# Substitutions in a minibinder against a Weissella glycosyl transferase family 1 protein

Our target is a glycosyl transferase family 1 domain-containing protein from Weissella.

Target sequence: MAQVHFWQAGQLQVMSFAALVRQFLQEITAQEPSVIYADVLEEEMTQAYLGVSNAVAKVAYIHADHHVGQHQILVGFRNLLRSRQFDWIVTGTHNQAVDVQTEWQCRTADIAPASITVPQSVTALADRRVMSVVVVTRFDRIKRVEDMIAAVVQAHQQNRDINLQLYGTVTDQAYYTQLQKQVTDAHASNYITFNGATTDAVATFQTGQLTVFTSRTEGFGRTLLEALAAGTPVVSYDIDYGPRTLIGKGGKLVSDGRVDLLANALVMGLADRHWREQASEAARQRATQYDAPHITAKWADLIAELEHCDENNAD

Starting minibinder: EFRLIGRSGDVEIWADEDNGRLFAFVVRPRSIFAFVFDKDLDDPEDVAPRVDRKVRALEEAIRRR

Backbone model:
Amino acid sequence: MAQVHFWQAGQLQVMSFAALVRQFLQEITAQEPSVIYADVLEEEMTQAYLGVSNAVAKVAYIHADHHVGQHQILVGFRNLLRSRQFDWIVTGTHNQAVDVQTEWQCRTADIAPASITVPQSVTALADRRVMSVVVVTRFDRIKRVEDMIAAVVQAHQQNRDINLQLYGTVTDQAYYTQLQKQVTDAHASNYITFNGATTDAVATFQTGQLTVFTSRTEGFGRTLLEALAAGTPVVSYDIDYGPRTLIGKGGKLVSDGRVDLLANALVMGLADRHWREQASEAARQRATQYDAPHITAKWADLIAELEHCDENNAD
Amino acid sequence: EFRLIGRSGDVEIWADEDNGRLFAFVVRPRSIFAFVFDKDLDDPEDVAPRVDRKVRALEEAIRRR
């Protein structure tokens, strides 16, 4: 249990961070009646928020798949939902909001955690790098970049023009070194390139014909939305929640963990210009649903519902 | 171990360095916002700008009510 050291009344005090947060929120809500809008991820913080008794209402934002894990995250989500103390549960995707409502019979809303600016125009697919898969990601084990590499190595055997352009920050150096060795061991250094970080993911996605997405879990997927805004069709594992919710006609889903199906989808997608053009247009149309005005409107709807509930309970 | 790593106006940012998490708390009239960022789920380098954008969107929605 993480601890905080601080001075109070001339003495050194030690308490958990969650206890400090609970005390802080309890004091503030006692001074002025307030709605608490809280990201909830793990059990310790869930207990802190549940311990605040003076809030006018509590709105919880669930950032991750609420089914995953056997530790503080999974327990935190379960206890949050079981408590019935949150007036609204907000998720990043529609499918997760439906699942939470169905499984727990609570009020839910889906509001994306980030907005996108969809470019007025994008580089036409015909003007993009030939047979290129472009990826913008963090080099972190949860992204399973090793499956992207394996799929492209397999796809390249069917068409020698197929190439992979990897962009991103290195958050796990040992993993990044393993990925570089994987490419070298496969004799793929001439068609799989590590290009370093990018400062403009949407522009970077516009350089490729497809992207590929292999995360183990994904609550939303900001880079997925950026690929859609770039009109870059997405080939992804079929996982909850971002890919399954966002991709639609803007790409293709394959069974989770099936590198062979991923490779086949890349080959077929790169060979089929008509499908790529249709998927590119569908992707851009999908991304417009996540611009700033739409996200603000969703929050306004939720806040209006909270005000109606407050009026009905006022005596 | 949790450590306060910055204050910007009404925003306090706390780091849980053991778990790679950041917490941001923003107090406004009649509204309290508590955010968490996780390096496995979010890009931690964008925390302050993302908090600012989220709070602005919520405040705008409140004004529209």

Nothing here rests on measured binding; every structure and every effect is predicted.

## Arginine in place of Asp40, aspartate in place of Arg65

We begin with two charge reversals in the binder's loops. Asp40 sits near the target's like-charged Asp140, and Arg65 rests against its Glu307. Binding-wise, this mutant is predicted to be impaired. Arg40 only grazes target Thr171, and Asp65 finds no lasting partner, perhaps because Glu307 repels it.

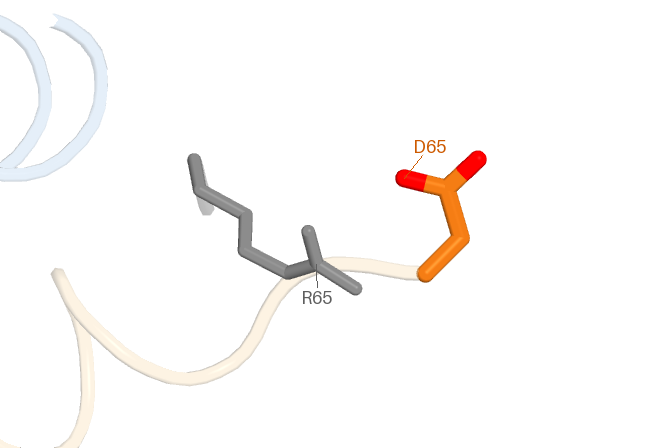
Aspartate in place of Arg65, with the old binder overlaid on the new pose: old side chain gray, new orange, and target residues (none close enough here) blue. Dashes in these pictures mark polar contacts in a single prediction; the text counts only contacts that most of the models share.

## Isoleucine in place of Phe23, asparagine in place of Arg64

Back on the starting binder, Phe23 in strand 3 touches target Phe17 and Met45, while Arg64 in the helix touches target Thr296. Basically, these substitutions push predicted binding far downward. No reliable pose emerges, so we can only suspect that the lost aromatic ring matters.

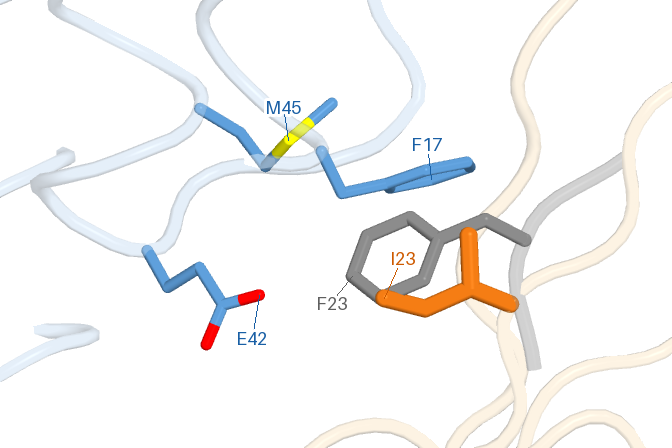
Isoleucine in place of Phe23, beside target Phe17, Glu42 and Met45.

## Tyrosine in place of Phe35, isoleucine in place of Ala57

Binder Phe35, in strand 4, lies against target Asp39, and Ala57, in the helix, hardly reaches target Thr296. With these substitutions, the predicted affinity rises sharply, and this mutant becomes the running best.

Tyr35 keeps the same neighbor, while Ile57 meets target Ala292, Ile295 and Thr296. Binder Lys54 also gains a hydrogen bond to the backbone of target Pro113. Filling the space beside the helix may seat it better, but we cannot divide the credit between the substitutions.

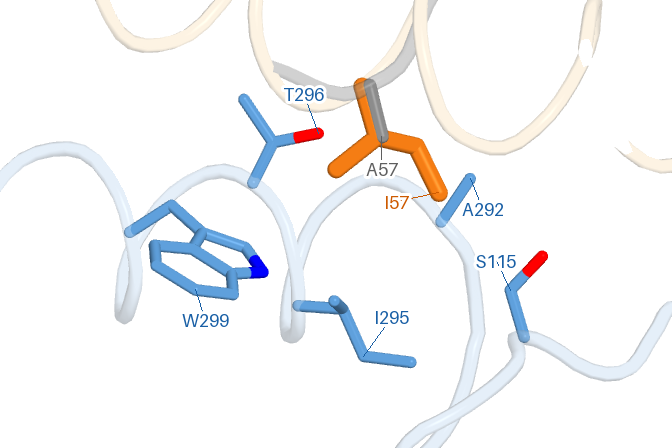
Isoleucine in place of Ala57, among target Ser115, Ala292, Ile295, Thr296 and Trp299.

## Tyrosine in place of Phe25, serine in place of Pro29

In strand 3, binder Phe25 presses on target Phe17 and Val21; Pro29, in a loop, skims target Glu32. As a variant of the running best, this is predicted to be a far weaker binder, and its placement is uncertain. A hydroxyl may be costly on that greasy surface, or the loop may need proline's stiffness.

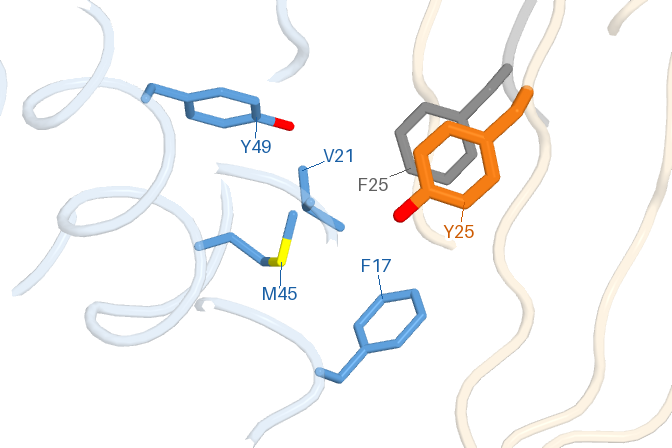
Tyrosine in place of Phe25, with target Phe17, Val21, Met45 and Tyr49.

## Tyrosine in place of Phe25, glutamate in place of Phe33

Now the same tyrosine comes with a substitution in strand 4, where binder Phe33 leans on target Tyr37. Binding-wise, the mutant is predicted to be severely impaired, again without a dependable pose. Suspicion falls on the shared tyrosine, although trading a packed ring for a charge could be damaging by itself.

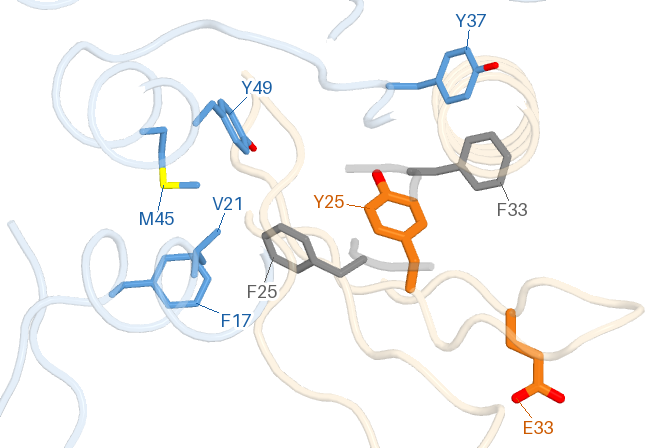
Glutamate in place of Phe33 and tyrosine in place of Phe25, overlaid on the earlier pose, with target Phe17, Val21 and Tyr37.

## Valine in place of Ile32, arginine in place of Ala61

Binder Ile32 pairs its backbone with target Val35 and Tyr37 and nestles among Leu25, Ile28, Ser34 and Ile36. Binder Ala61 fits against target Thr296, Trp299 and Ala300. Basically, this pair drives predicted binding steeply downward, leaving no trustworthy pose. Arginine is probably too bulky for alanine's niche, and valine may underfill isoleucine's.

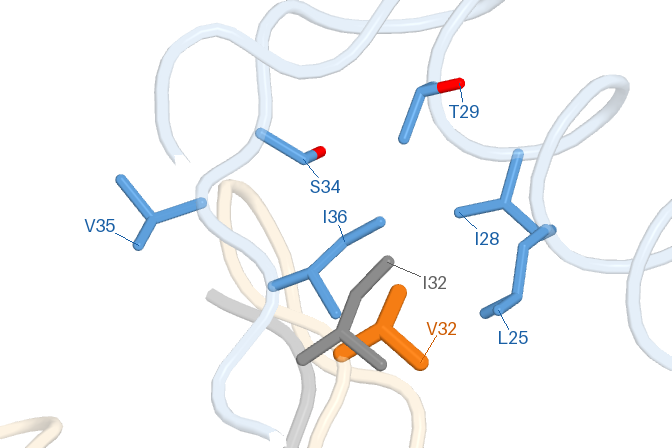
Valine in place of Ile32, near target Leu25, Ile28, Ser34 and Ile36.

## Threonine in place of Ile57, asparagine in place of Arg65

In the running best, Ile57 touches target Ala292, Ile295 and Thr296, and Arg65 touches target Ile303 and forms a salt bridge with Glu307. With these substitutions, the computed affinity stays about where it was.

Thr57 keeps only Thr296. Asn65 hydrogen-bonds to the backbone of target Ala300 and contacts Ile303 and Ala304, so gains may offset losses. Neither substitution is kept.

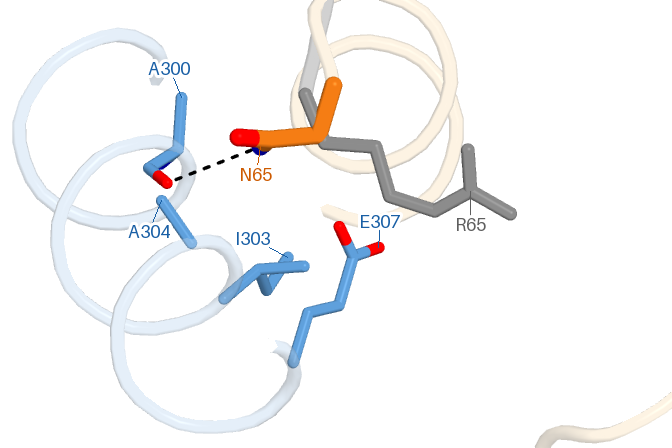
Asparagine in place of Arg65, with target Ala300, Ile303, Ala304 and Glu307.

## Isoleucine in place of Phe2, tyrosine in place of Asp18

Near the binder's N terminus, Phe2 touches target Met1, Ala2 and Phe17. Asp18, in strand 2, has no stable partner. As a variant of the running best, this is a stronger predicted binder, and we carry both substitutions forward.

Notice the rearrangement. Ile2 moves onto target Leu20, Val21 and Phe24, while Tyr18 takes over Ala2 and Phe17. Binder Trp14 and Phe25 shift from target Phe17 to Phe24. Broader hydrophobic coverage plausibly outweighs the salt bridge lost between binder Arg21 and target Glu42.

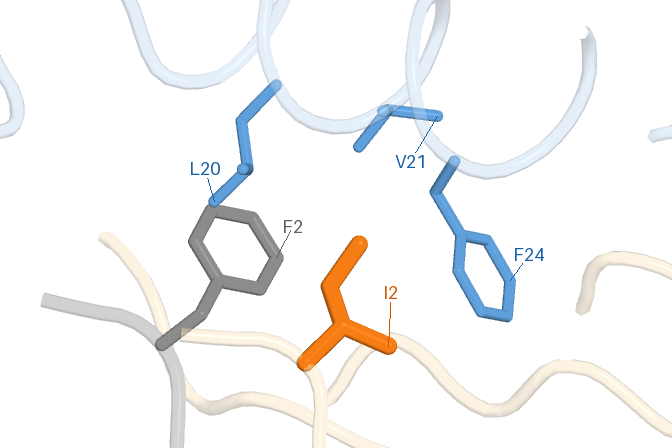
Isoleucine in place of Phe2, with the old binder overlaid on the new pose, beside target Leu20, Val21 and Phe24.

## Histidine in place of Phe23, valine in place of Ile62

Binder Phe23 still lies on target Phe17 and Met45, and Ile62, in the helix, just brushes target Ile303. Binding-wise, this mutant is predicted to be essentially unchanged, and we leave it behind. His23 keeps Phe17 but loses Met45, and Val62 remains marginal. Perhaps a flat ring is enough at position 23.

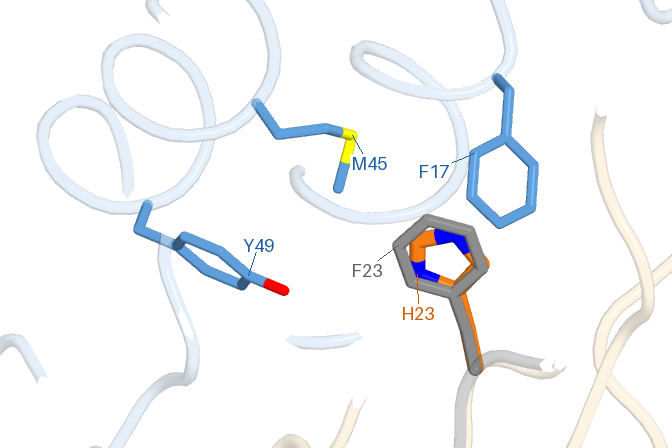
Histidine in place of Phe23, with target Phe17, Met45 and Tyr49.

## Arginine in place of Ile2, leucine in place of Phe25

Both original binder residues touch target Val21 and Phe24, and Ile2 also reaches Leu20. Basically, these substitutions send predicted binding far downward. Arg2 leaves that patch for target Phe17, and Leu25 sits on the target's Phe24 and Leu25. Introducing a charge and removing a ring probably spoils the hydrophobic cluster.

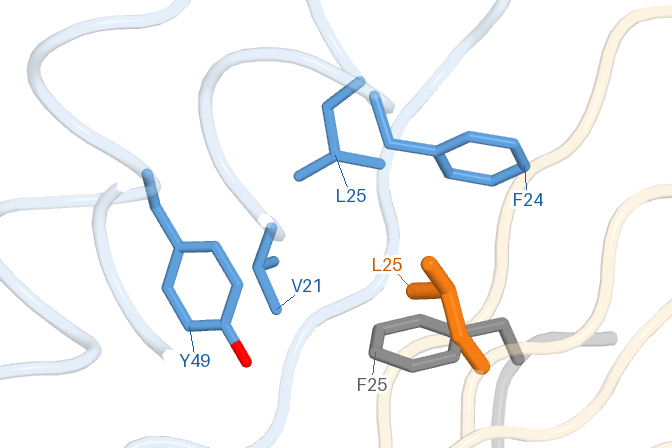
Leucine in place of Phe25, with target Val21, Phe24, Leu25 and Tyr49.

## Tryptophan in place of Phe23, asparagine in place of Arg30

Here the binder's ring on target Phe17 and Met45 grows. Its loop residue Arg30 touches target Glu32, pairs backbones with Val35 and forms a salt bridge with Asp310. With both substitutions, the modelled affinity holds roughly level, so the running best stands.

Trp23 keeps both partners, suggesting room for a larger ring. Asn30 gives up the salt bridge but hydrogen-bonds to target Glu32 and the Pro33 backbone, possibly an even trade.

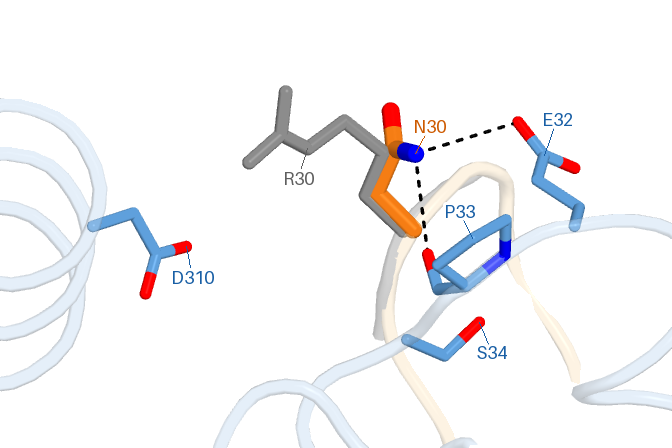
Asparagine in place of Arg30, with target Glu32, Pro33, Ser34 and Asp310.

## Valine in place of Ser31, leucine in place of Ile57

Binder Ser31, in strand 4, lightly contacts target Ser34, Val35 and Tyr37, while Ile57 rests on target Ile295 and Thr296. This variant of the running best is expected to bind far more weakly. Leucine's different branching or crowding by valine could be responsible, but without a credible pose, contacts cannot tell us.

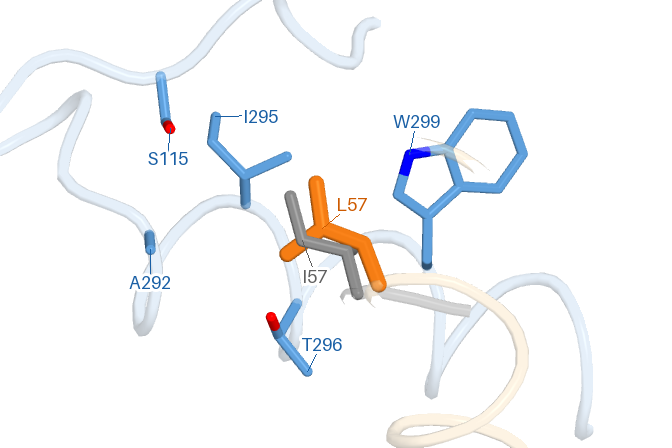
Leucine in place of Ile57, near target Ile295, Thr296 and Trp299.

## Isoleucine in place of Arg21, methionine in place of Lys54

Binder Arg21, in strand 3, lies against target Leu41, and Lys54 donates that hydrogen bond from the helix to target Pro113. Binding-wise, the mutant is predicted to be badly impaired, with no settled pose. Methionine cannot donate the bond, which may explain part of the loss.

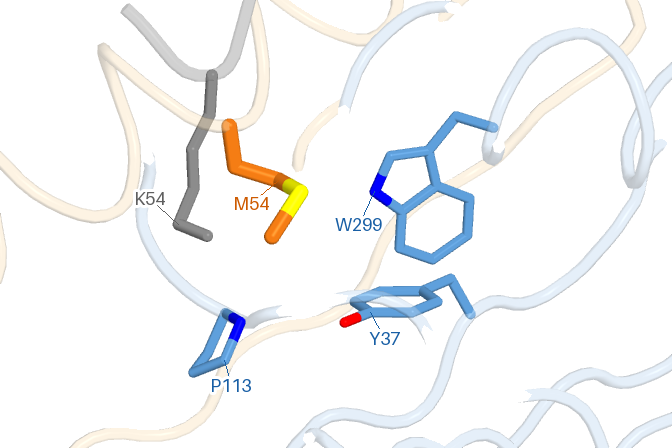
Methionine in place of Lys54, with target Tyr37, Pro113 and Trp299.

## Valine in place of Tyr18, glutamate in place of Ile57

Binder Tyr18 covers target Ala2 and Phe17, and Ile57 covers target Ile295 and Thr296. Basically, these substitutions move predicted binding almost nowhere, and neither is retained. Val18 keeps both partners; Glu57 keeps Thr296 and hydrogen-bonds to target Ser115. So position 57 apparently need not be hydrophobic.

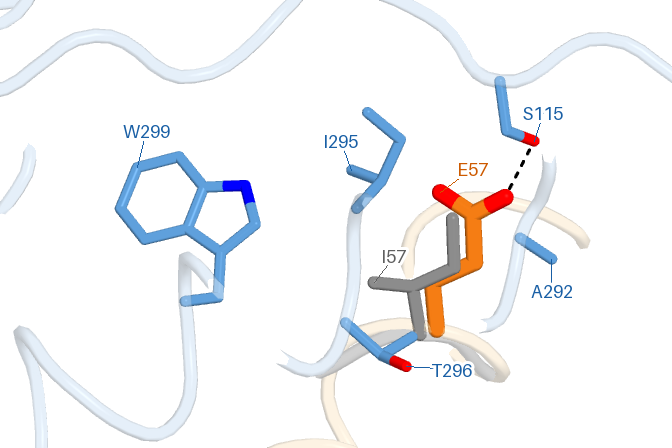
Glutamate in place of Ile57, near target Ser115, Ile295 and Thr296.

## Glutamate in place of Asp46, asparagine in place of Arg64

In a binder loop, Asp46 forms a salt bridge with target Arg222, while Arg64 leans on target Thr296. With these substitutions, the predicted affinity falls. Glu46 loses the bridge despite keeping the charge, and Asn64 scarcely reaches target Thr296 and Ala300. Side-chain length may matter at either position.

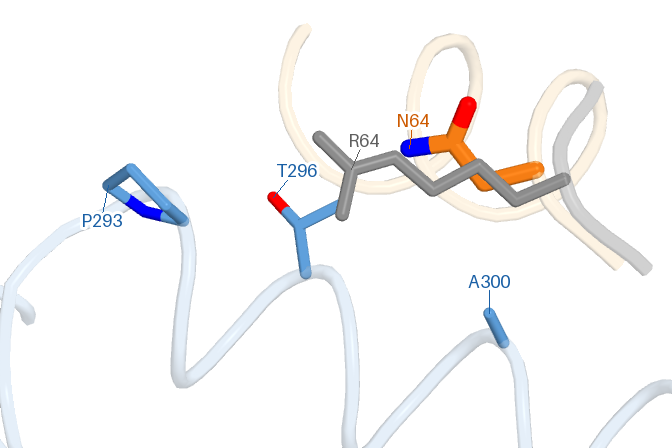
Asparagine in place of Arg64, with target Pro293, Thr296 and Ala300.

## Glutamate in place of Asp52, threonine in place of Leu58

Both positions lie in the binder's helix, where Asp52 makes no persistent target contact and Leu58 meets target Trp299. This variant is a stronger predicted binder and becomes the running best. Glu52 still has no partner, Thr58 stays on Trp299, and binder Ile62 settles onto target Ile303. The helix may sit more snugly, though the contacts explain little.

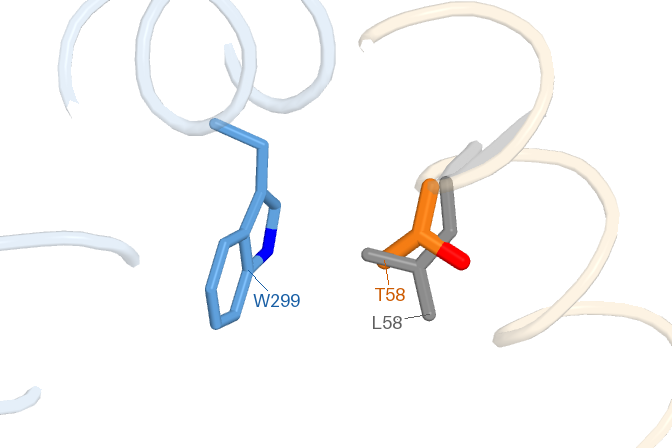
Threonine in place of Leu58, beside target Trp299.

## Leucine in place of Phe23, isoleucine in place of Ala34

Binder Phe23 contacts target Phe17 and Met45. Ala34, in strand 4, pairs backbones with target Tyr37 and Asp39 and touches Ala38 and Tyr49. Binding-wise, this mutant is predicted to be greatly impaired.

Yet Leu23 keeps its partners, and Ile34 keeps the backbone bonds while exchanging target Ala38 for Leu25. The contacts offer no clear cause; the missing ring or the extra bulk may worsen the fit.

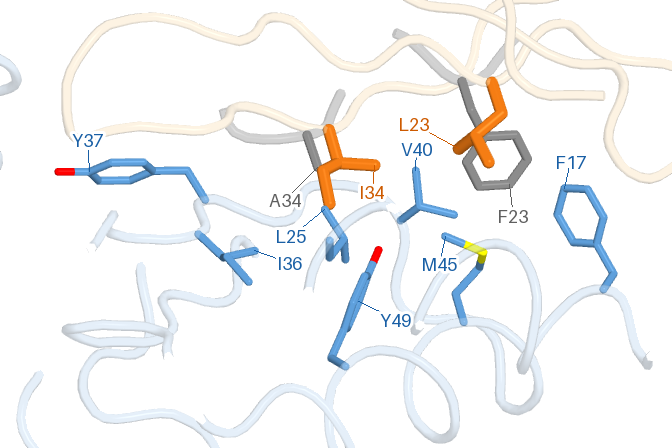
Isoleucine in place of Ala34 and leucine in place of Phe23, with target Phe17, Leu25, Tyr37, Met45 and Tyr49.

## What this target wants from a binder

The overall best carries Ile2, Tyr18, Tyr35, Glu52, Ile57 and Thr58. It is predicted to bind far better than the starting design, with a confidently modelled interface.

Final sequence: EIRLIGRSGDVEIWADEYNGRLFAFVVRPRSIFAYVFDKDLDDPEDVAPRVERKVRITEEAIRRR

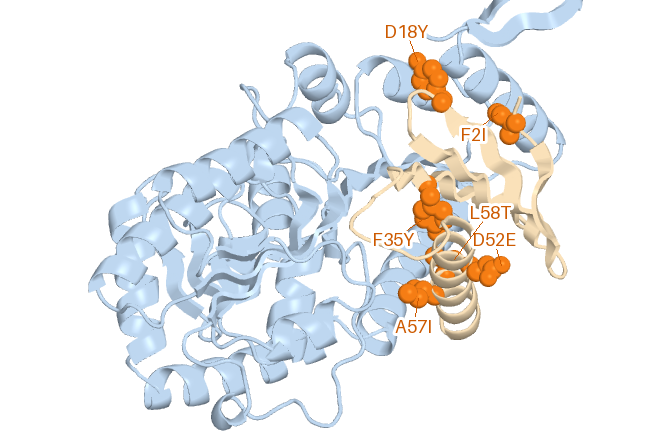
The whole final complex, target pale blue and binder pale orange, with side chains that differ from the start as orange spheres.

First, the predictions favor a binder strand that pairs with the target's Val35 to Asp39, with isoleucine at binder position 32, an aromatic ring at 33 and a small alanine at 34.

Second, they favor hydrophobic cover for target Phe17, Leu20, Val21 and Phe24. Binder Ile2, Trp14 and Phe25 supply it, along with tyrosine or valine at 18 and an aromatic ring at 23, where histidine and tryptophan also appear tolerated.

Third, they favor a helix along target Thr296, Trp299 and Ile303. On the binder, that means Lys54 as a hydrogen-bond donor, a compact Thr58, a small Ala61 and a long Arg64. Position 57 accepts isoleucine, threonine or glutamate.

The predictions lean against a charge at binder positions 2 or 33, aliphatic residues at 23, tyrosine or leucine at 25, bulk at 34 or 61, and aspartate at 65. Even leucine at 57 with valine at 31 fares badly. Remember, though, that every mutant carries two substitutions, so each preference at a single position remains an inference.